# Substitutions at an antibody interface with an ABM domain-containing protein

The target is an ABM domain-containing protein: MFVILQKITTEAEHTEDVIKKLGDREIITEQDGFVDMSVLKGEEQEDGKDVIFVIGRWENKDAWAAWEASDKRDQPNDPDKAEIVSMTAGKFDSQVILESK

The starting antibody Fv, numbered sequentially along each chain, is: VH: DVQLQESGPSLVKPSQTLSLTCSVTGDSVSSRSWSWIRKFPGNRLEYMGYVSYDGKTLYNPSLKSRISITRDTSKNQYYLDLNSVTTEDTATYYCANLRLAYWGQGTLVTVSA VL: DIVLTQSPATLSVTPGNSVSLSCRASQSVAFYLHWYQQKSHESPRLLIKFANDLESGIPSRFSGSGSGTDFTLSINSVETEDFGMYFCQQELTQPFTFGGGTKLEIK

This is the structural model for those sequences.
């Protein structure tokens, strides 16, 4: 499975709006090879700012690359620059090494 | 195979509106998002803005209200209008898709009295 | 606006040798960094997308690396058709911006 991990730093007054806008992206759920997207909100701040992580899971890298090259990736209601202090991201191959049940 | 070609005047006088056309072949202009980019003398590239597949626009704030990007589905074309030009708007203008993978050949526009 | 600083401004190389071109961003652009080649009298040509993904039809002697603020375009065994201008471009934050370019020329 292919994973995109984003680290997003926000001013505290914008964090909930950013999370809401990320969840309003219905078009991504229709993409071939999209699995799911999760948001992790950190319990502690860094330098007085909130930190969230976004985990996007894809069946393979080609599915993710097709989405990122798509014109549909840019949506009018995406979080704007004023709401996000910074963002970094990485590309990862993932495997399950322990599983319950 | 998507192909793009710019057309329009090569010389525009200061204070006039620069108007360019991009002709699209190989896809419908309404099925994709389309950009305008310009290259100044000295190799500086500037992203000007785009019109999205659903008809919405986003413009570089440096161009403020001077820029308009529109499209005509029946002609399979999209357009750049840049108002109140000065000699600093002299550049080679390119049309391209939003992701900048397909580019036109570029057209030099000189702004001179 | 995010400023992309490319270095060196000019790079002279003998064909067959390898080179690396630098692009540095004023703030993180994650992996939303693309590389373009522009030869004289031609339009820009996309080489590398998303920092390290080779565009279809581009020779494998081109590669990209980096993330965040520091990025590198590498050309292994430069060929005569590779001479020209190289630009980086960020696609994380509007307005999208380009670097000032690196001219690759024959030594």
């Amino acid at each position: 499975m292919f994973v995109i991990l984003q680290k997003i730093t926000t001013e505290a007054e914008h964090t909930e709006d950013v999370i809401k806008k990320l969840g309003d992206r219905e078009i991504i759920t229709e993409q071939d090879g999209f699995v799911d997207m999760s948001v992790l909100k950190g319990e502690e701040q860094e330098d007085g700012k909130d930190v969230i992580f976004v985990i996007g899971r894809w069946e393979n890298k080609d599915a993710w690359a097709a989405w990122e090259a798509s014109d549909k990736r840019d949506q009018p209601n995406d979080p704007d620059k004023a709401e996000i202090v910074s963002m970094t991201a990485g590309k990862f191959d993932s495997q399950v090494i322990l599983e319950s049940k | 195979d998507v192909q793009l070609q710019e057309s329009g005047p090569s010389l525009v006088k200061p204070s006039q509106t620069l108007s360019l056309t991009c002709s699209v072949t190989g896809d419908s202009v309404s099925s994709r998002s389309w950009s305008w980019i310009r290259k100044f003398p000295g190799n500086r590239l500037e992203y000007m803005g785009y019109v999205s597949y659903d008809g919405k626009t986003l413009y570089n704030p440096s161009l403020k209200s001077r820029i308009s990007i529109t499209r005509d589905t029946s002609k399979n074309q999209y357009y750049l209008d840049l108002n109140s030009v000065t000699t600093e708007d002299t550049a080679t203008y390119y049309c391209a898709n939003l992701r900048l993978a397909y580019w036109g050949q570029g057209t030099l526009v000189t702004v001179s009295a | 606006d995010i400023v992309l600083t490319q270095s060196p401004a000019t790079l002279s190389v003998t064909p067959g040798n390898s080179v690396s071109l630098s692009c540095r961003a004023s703030q993180s652009v994650a992996f939303y960094l693309h590389w373009y080649q522009q030869k004289s009298h031609e339009s820009p040509r996309l080489l590398i997308k998303f920092a390290n993904d080779l565009e279809s039809g581009i020779p494998s002697r081109f590669s990209g690396s980096g993330s965040g603020t520091d990025f590198t375009l590498s050309i292994n065994s430069v060929e005569t058709e590779d001479f020209g201008m190289y630009f980086c471009q960020q696609e994380l934050t509007q307005p999208f911006t380009f670097g000032g370019g690196t001219k690759l020329e024959i030594k």

All structures and binding effects described here are computed predictions; none is measured.

## Light-chain CDR-L2

Checked in silico, light-chain D53W looks like a downgrade in binding. Light-chain Asp53, in CDR-L2, forms salt bridges with target Lys61 and Lys91. Tryptophan gives these up and rests against target Trp64. The aromatic contact apparently cannot replace a negative charge beside the lysines, and the starting sequence remains the working design.

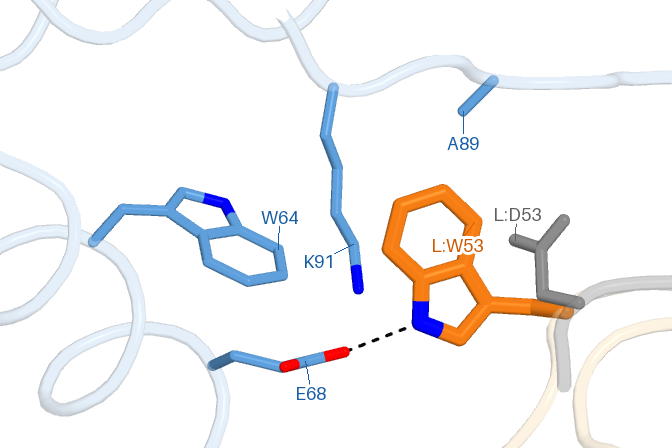
Light-chain D53W, with the old binder laid onto the new pose, shows the old side chain in gray, the new in orange, and target Trp64, Glu68 and Lys91 in blue. The close-ups each come from a single predicted structure, whose polar contacts are dashed; some don't hold up in repeat predictions, and the text doesn't count them.

## Loops of both chains

The variant with heavy-chain S33R + light-chain A30F is predicted to bind far less strongly than the working design. Both original residues are small. Heavy-chain Ser33 (CDR-H1) hydrogen-bonds through its backbone to target Asp71, and light-chain Ala30 (CDR-L1) fits against target Thr88 and Ala89. Bulky replacements may crowd these sites, but the variant has no reliable pose to confirm this.

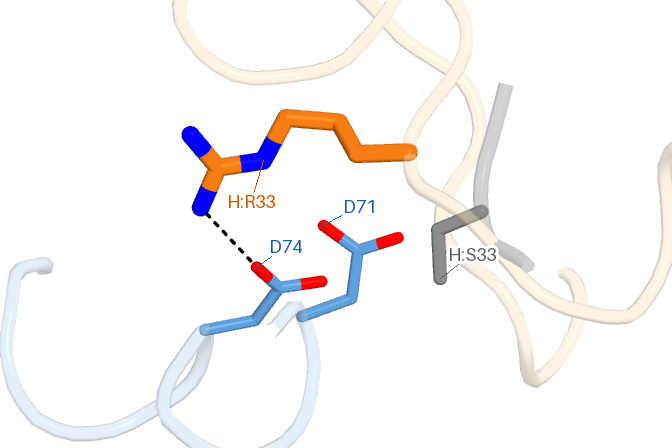
Heavy-chain S33R is shown with target Asp71 and Asp74.

The computed effect of heavy-chain R32Y + Y53R + R99Q with light-chain L92M is detrimental. In CDR-H3, heavy-chain Gln99 hydrogen-bonds to the target backbone but lacks the arginine's salt bridge to target Asp74. Heavy-chain Arg53 (CDR-H2) takes up that bridge, abandoning the tyrosine's contacts with target Asp71, Lys72 and Gln75. The pose shifts, and heavy-chain Leu98 leaves target Asp71. New packing by heavy-chain Tyr32 on target Asp71 and light-chain Met92 on target Met87 does not seem to compensate.

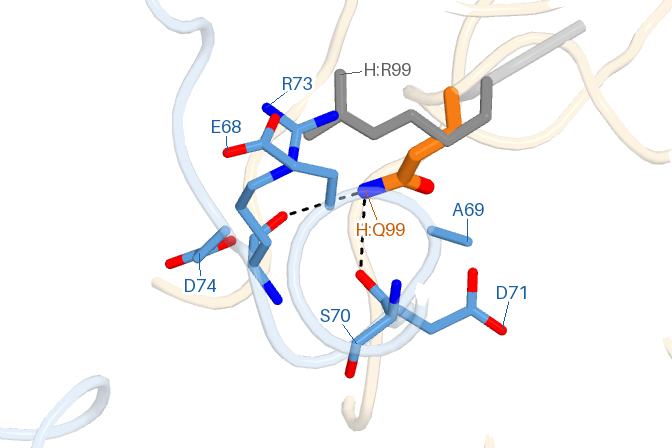
Heavy-chain R99Q is shown with target Ser70, Arg73 and Asp74.

Light-chain F31L + N52G + T93K + Q94L looks like a large downgrade when modelled. Light-chain Phe31 (CDR-L1) normally nestles among target Ile4, Trp64 and the strand from Ala89 to Lys91, a surface that leucine may cover less well. Glycine cannot make the hydrogen bond from light-chain Asn52 to target Lys91, and light-chain Lys93 would bring a positive charge near target Lys81. With no dependable pose, these remain possible causes only.

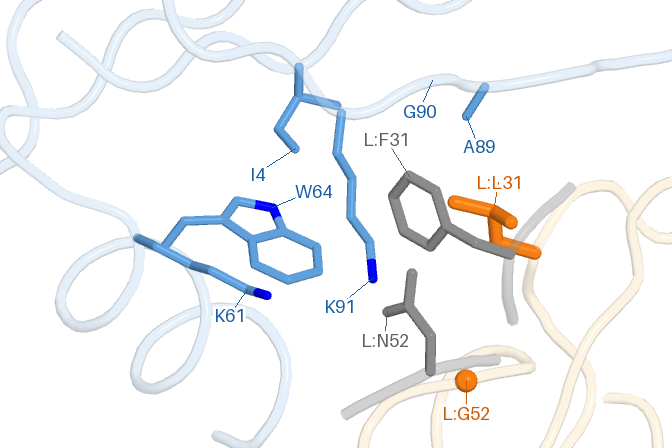
Light-chain F31L + N52G is shown with target Ile4, Trp64 and Lys91.

The heavy-chain S33R + Y53K variant is expected to bind less strongly than the working design. Heavy-chain Arg33 gains a salt bridge to target Asp74 but loses the serine's contacts with Asp71. Heavy-chain Lys53 only grazes target Asp71, where the tyrosine ring lay against Asp71 and Lys72, and the pose shifts. Adding positive charge near this acidic loop is apparently not enough when close packing is sacrificed.

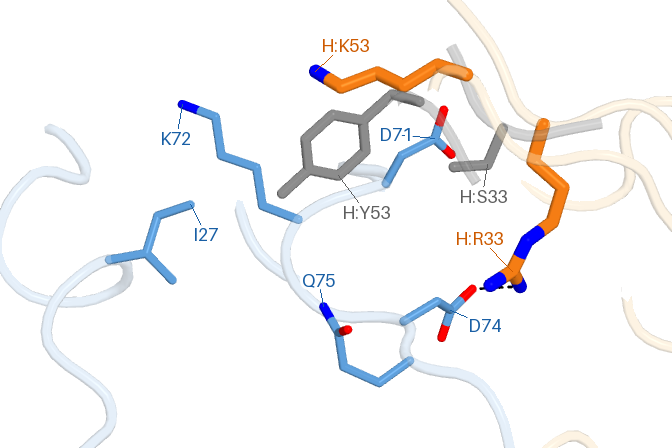
Heavy-chain S33R + Y53K is shown with target Asp71, Lys72, Asp74 and Gln75.

The predicted effect of heavy-chain R32H + R99K with light-chain A30F + T93Q is strongly detrimental. The variant cannot be placed with confidence, so its contacts offer no explanation. Lysine keeps the charge of heavy-chain Arg99 but lacks the branched head group suited to engaging target Ser70 and Asp74 together. Light-chain A30F again accompanies a large loss, though it is not tested alone.

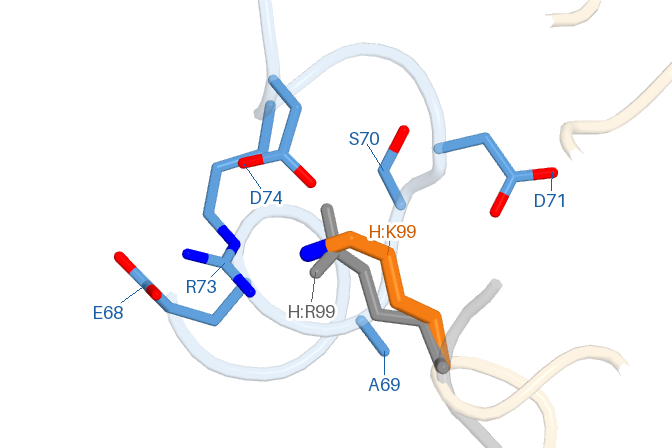
Heavy-chain R99K, laid onto the earlier design's pose, is shown with target Ser70, Arg73 and Asp74.

In silico, heavy-chain S33R with light-chain F31I + Y32F + N52T looks like a severe downgrade. Light-chain Tyr32 (CDR-L1) hydrogen-bonds to target Glu68, which a phenylalanine side chain cannot do. Next door, isoleucine removes the ring that meets target Ile4 and Trp64. No trustworthy pose emerges, and the damage cannot be divided among the substitutions.

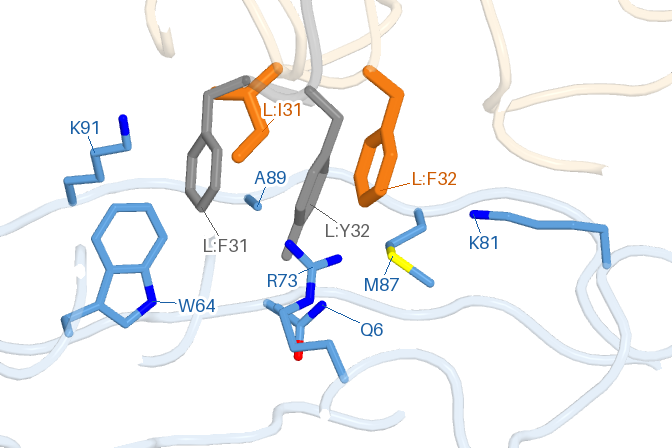
Light-chain F31I + Y32F is shown with target Trp64, Arg73, Ala89 and Lys91.

## Around target Lys91 and the Asp71 loop

The light-chain N52D variant is predicted to bind more strongly than the working design. In CDR-L2, light-chain Asn52 hydrogen-bonds to target Lys91. Aspartate has nearly the same shape and turns that contact into a salt bridge, so the likely benefit is complementary charge without added bulk. Elsewhere, heavy-chain Leu58 now touches target Pro76, and heavy-chain Arg99 gains a hydrogen bond to the backbone of target Glu68. This variant becomes the working design.

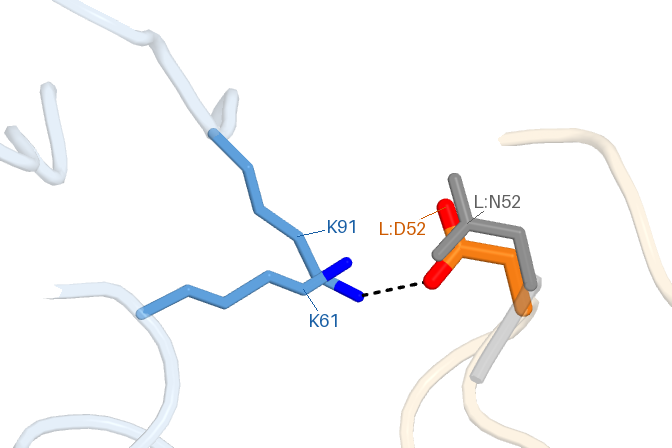
Light-chain N52D is shown with target Lys61 and Lys91.

The modelled effect of heavy-chain S33Y + L58D with light-chain A30N + D52T is highly detrimental. Threonine removes the charge just paired with target Lys91, and aspartate replaces a nonpolar partner of target Pro76. The small residues facing target Asp71 and Thr88 also grow. Any of these changes could matter, but the pose is too uncertain to tell.

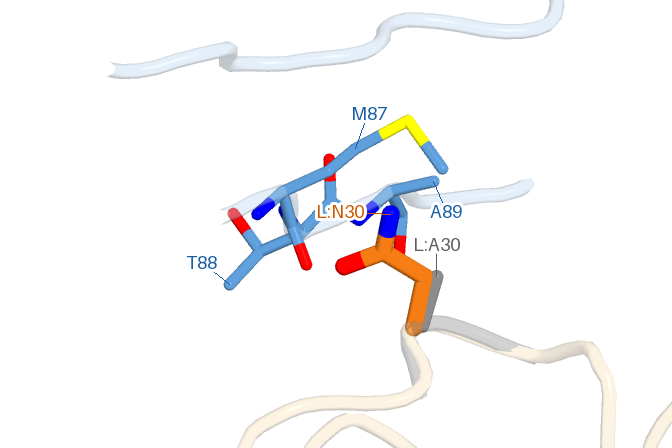
Light-chain A30N, laid onto the earlier design's pose, is shown with target Met87, Thr88 and Ala89.

Checked computationally, heavy-chain L100R looks like a downgrade. Heavy-chain Leu100 (CDR-H3) has no lasting contact with the target, whereas arginine forms a salt bridge with target Asp71, as heavy-chain Arg32 now does too. Meanwhile, heavy-chain Leu98 leaves target Asp71, heavy-chain Arg99 loses its hydrogen bond to the backbone of target Ser70, and light-chain Tyr32 parts from target Arg73. In this background the rearrangement seems to cost more than the salt bridges return, and leucine stays.

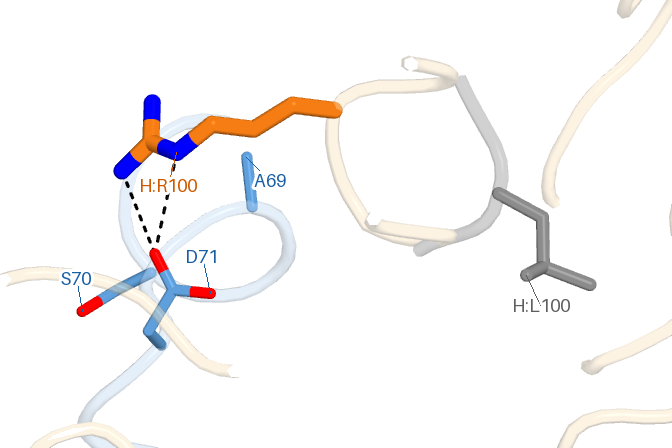
Heavy-chain L100R is shown with target Ala69, Ser70 and Asp71, with the old binder laid onto the new pose.

The computed effect of heavy-chain S52K + Y53W is roughly neutral. In CDR-H2, tryptophan keeps the tyrosine's contact with target Lys72 and exchanges target Asp71 for Ile27. The lysine finds no steady partner, and target Pro76 loses its contacts with heavy-chain positions 52, 56 and 58. Gains from the larger ring may offset those losses. The working design is unchanged.

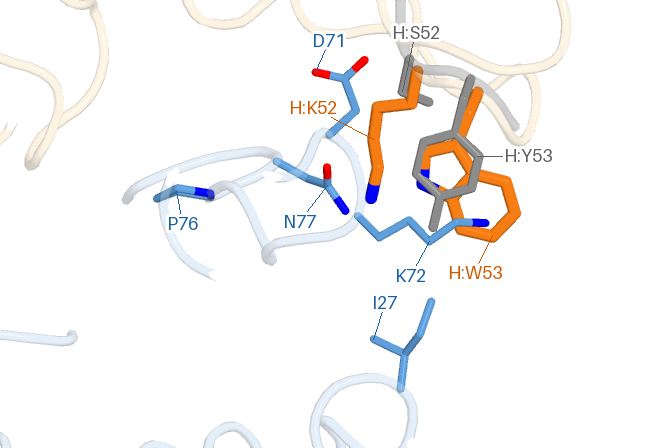
Heavy-chain S52K + Y53W is shown with target Ile27, Lys72 and Pro76.

## CDR-H2 and the light-chain aromatic surface

Heavy-chain S52G + Y53F with light-chain F31W + D53N looks like a downgrade in the prediction. Light-chain Trp31 gains a hydrogen bond to target Glu68 but loses Ile4, and neighbouring light-chain Ala30 comes off the target strand. The heavy-chain substitutions shed contacts with target Pro76 and Asp71. Neutral light-chain Asn53 no longer engages target Lys61 or Lys91, which agrees with D53W in suggesting that the charge matters.

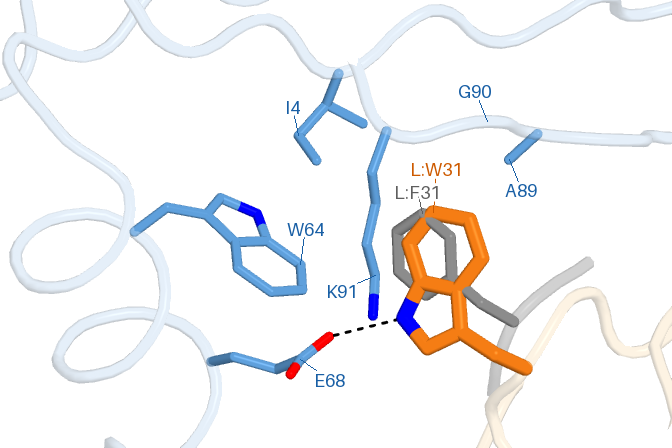
Light-chain F31W is shown with target Ile4, Trp64, Glu68 and Ala89.

The variant with heavy-chain K56R + light-chain Y32W is expected to bind more strongly than the working design. Heavy-chain Arg56 (CDR-H2) stays against target Pro76 and adds a hydrogen bond to the backbone of target Asp74, although heavy-chain Leu58 leaves the proline. Light-chain Trp32 loses the tyrosine's contact with target Arg73 but preserves the packing and hydrogen bond with target Glu68; like tyrosine, it is a ring with a hydrogen-bond donor. Neither substitution can be credited alone, and both are carried forward.

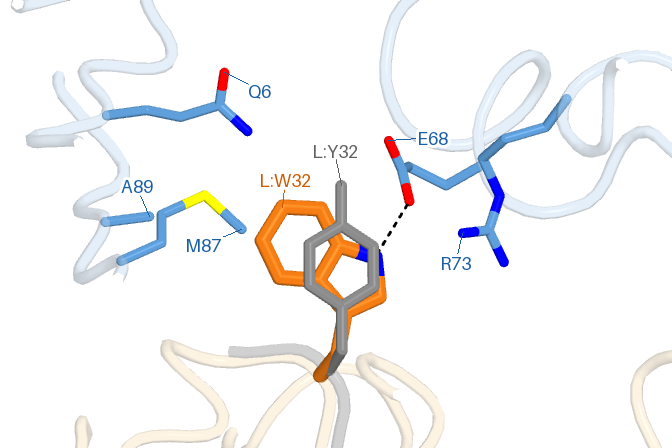
Light-chain Y32W is shown with target Glu68, Arg73 and Ala89.

The predicted effect of heavy-chain S33N + Y50G + R56S with light-chain D53G is severely detrimental. Serine is probably too short to reach target Asp74 and Pro76 as heavy-chain Arg56 does, and light-chain Gly53 has no charge for the target lysines. Heavy-chain Tyr50 only brushes target Asp74, but its ring might support CDR-H2. The variant yields no reliable complex in which to check these ideas.

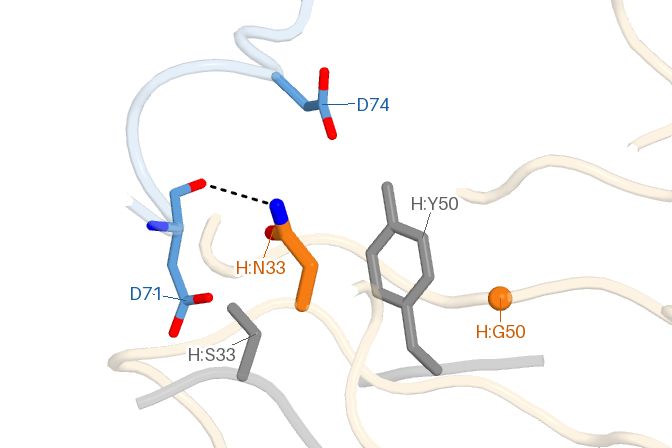
Heavy-chain S33N + Y50G is shown with target Asp71 and Asp74.

## CDR-H3, CDR-L3 and their neighbours

Modelled together, heavy-chain L98F + R99K and light-chain F50L + D53T look like a downgrade. Heavy-chain Phe98 still meets target Asp71, and light-chain Leu50 (CDR-L2) still meets target Trp64 and Glu68. The visible losses are polar. Heavy-chain Lys99 lets go of target Ser70 and Asp74, and light-chain Thr53 cannot form salt bridges with the target lysines. Heavy-chain Arg56 also loses its hydrogen bond to target Asp74, and light-chain Glu91 its salt bridge to target Arg73.

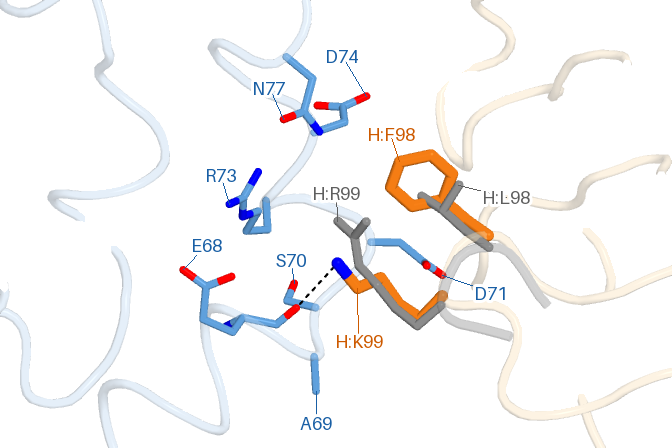
Heavy-chain L98F + R99K is shown with target Glu68, Ser70, Asp71 and Asp74.

The variant with heavy-chain D54E + L100R and light-chain E91D + T93W is computed to bind more strongly than the working design. In CDR-L3, light-chain Thr93 touches only target Lys81, whereas tryptophan spreads across target Asp80, Lys81, Ile84 and Met87, a partly hydrophobic patch suited to a broad ring. Heavy-chain Arg100 forms a salt bridge with target Asp71 and hydrogen-bonds to the backbone of target Ala69. Heavy-chain Arg32 and Asn97 also engage that aspartate as heavy-chain Leu98 withdraws. The shorter light-chain Asp91 gives up target Arg73, and heavy-chain Glu54 makes no steady contact.

All four substitutions enter the working design. Because heavy-chain L100R alone was unfavorable in an earlier background, the tryptophan is a plausible source of the gain, but no variant isolates it.

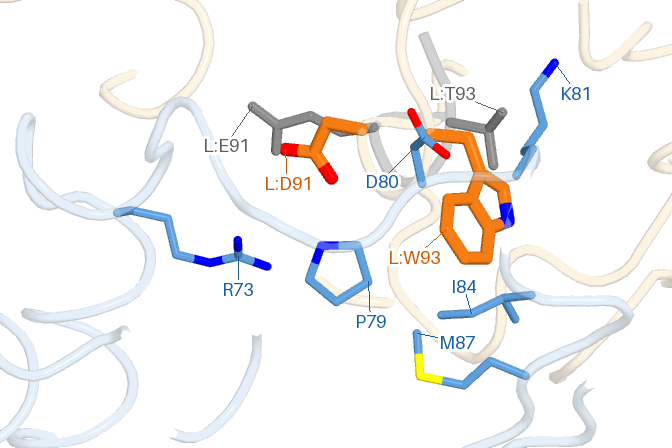
Light-chain E91D + T93W is shown with target Arg73, Asp80, Lys81, Ile84 and Met87.

The modelled effect of heavy-chain R32K + Y53H is strongly detrimental. Heavy-chain Lys32 (CDR-H1) still touches target Asp71 but forms no salt bridge, and the smaller heavy-chain His53 no longer reaches target Lys72. Heavy-chain Ser33 gains a hydrogen bond to target Asp71, but heavy-chain Arg56 and Asn97 lose theirs to the same loop. These conservative-looking substitutions appear to loosen a shared network, and neither is kept.

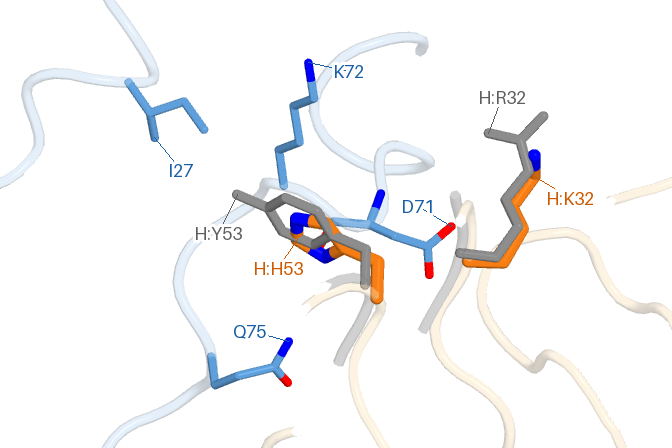
Heavy-chain R32K + Y53H is shown with target Asp71, Lys72 and Gln75.

## The whole interface

The best design carries heavy-chain D54E + K56R + L100R and light-chain Y32W + N52D + E91D + T93W, and is predicted to bind far better than the start. Its sequence is: VH: DVQLQESGPSLVKPSQTLSLTCSVTGDSVSSRSWSWIRKFPGNRLEYMGYVSYEGRTLYNPSLKSRISITRDTSKNQYYLDLNSVTTEDTATYYCANLRRAYWGQGTLVTVSA VL: DIVLTQSPATLSVTPGNSVSLSCRASQSVAFWLHWYQQKSHESPRLLIKFADDLESGIPSRFSGSGSGTDFTLSINSVETEDFGMYFCQQDLWQPFTFGGGTKLEIK

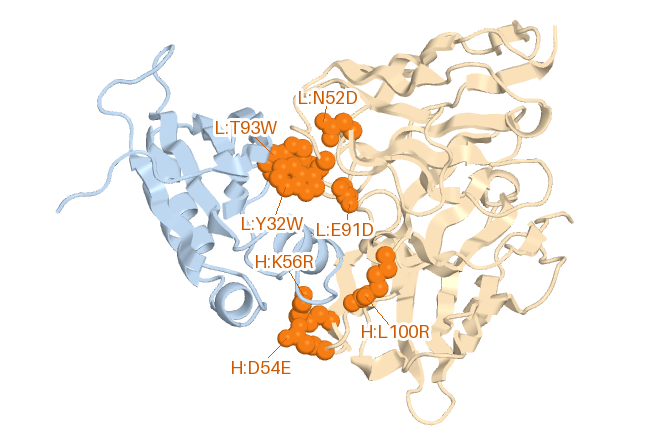
The final complex is shown with the target in pale blue, the binder in pale orange, and side chains that differ from the start as orange spheres.

On the light chain, the predictions favor aspartate at positions 52 and 53, facing the patch formed by target Lys61 and Lys91. Single substitutions support each choice, and every variant that removes either charge fares worse. They also favor an aromatic surface, though this evidence comes from combined substitutions: light-chain Phe31 against target Ile4 and Trp64, light-chain Trp32 donating a hydrogen bond to target Glu68, and light-chain Trp93 covering target Ile84 and Met87.

On the heavy chain, the predictions favor arginines at positions 32, 56 and 99 around target Asp71 and Asp74, with a large aromatic residue at heavy-chain position 53 against target Lys72. Heavy-chain Arg100 is favored only as part of a combination.

The changes to avoid are larger side chains at heavy-chain Ser33 or light-chain Ala30, aliphatic replacements for light-chain Phe31, and lysine in place of heavy-chain Arg32 or Arg99. Each appears only in variants predicted to bind worse, though always alongside other substitutions. On this target, a new salt bridge should be weighed against the contacts it displaces.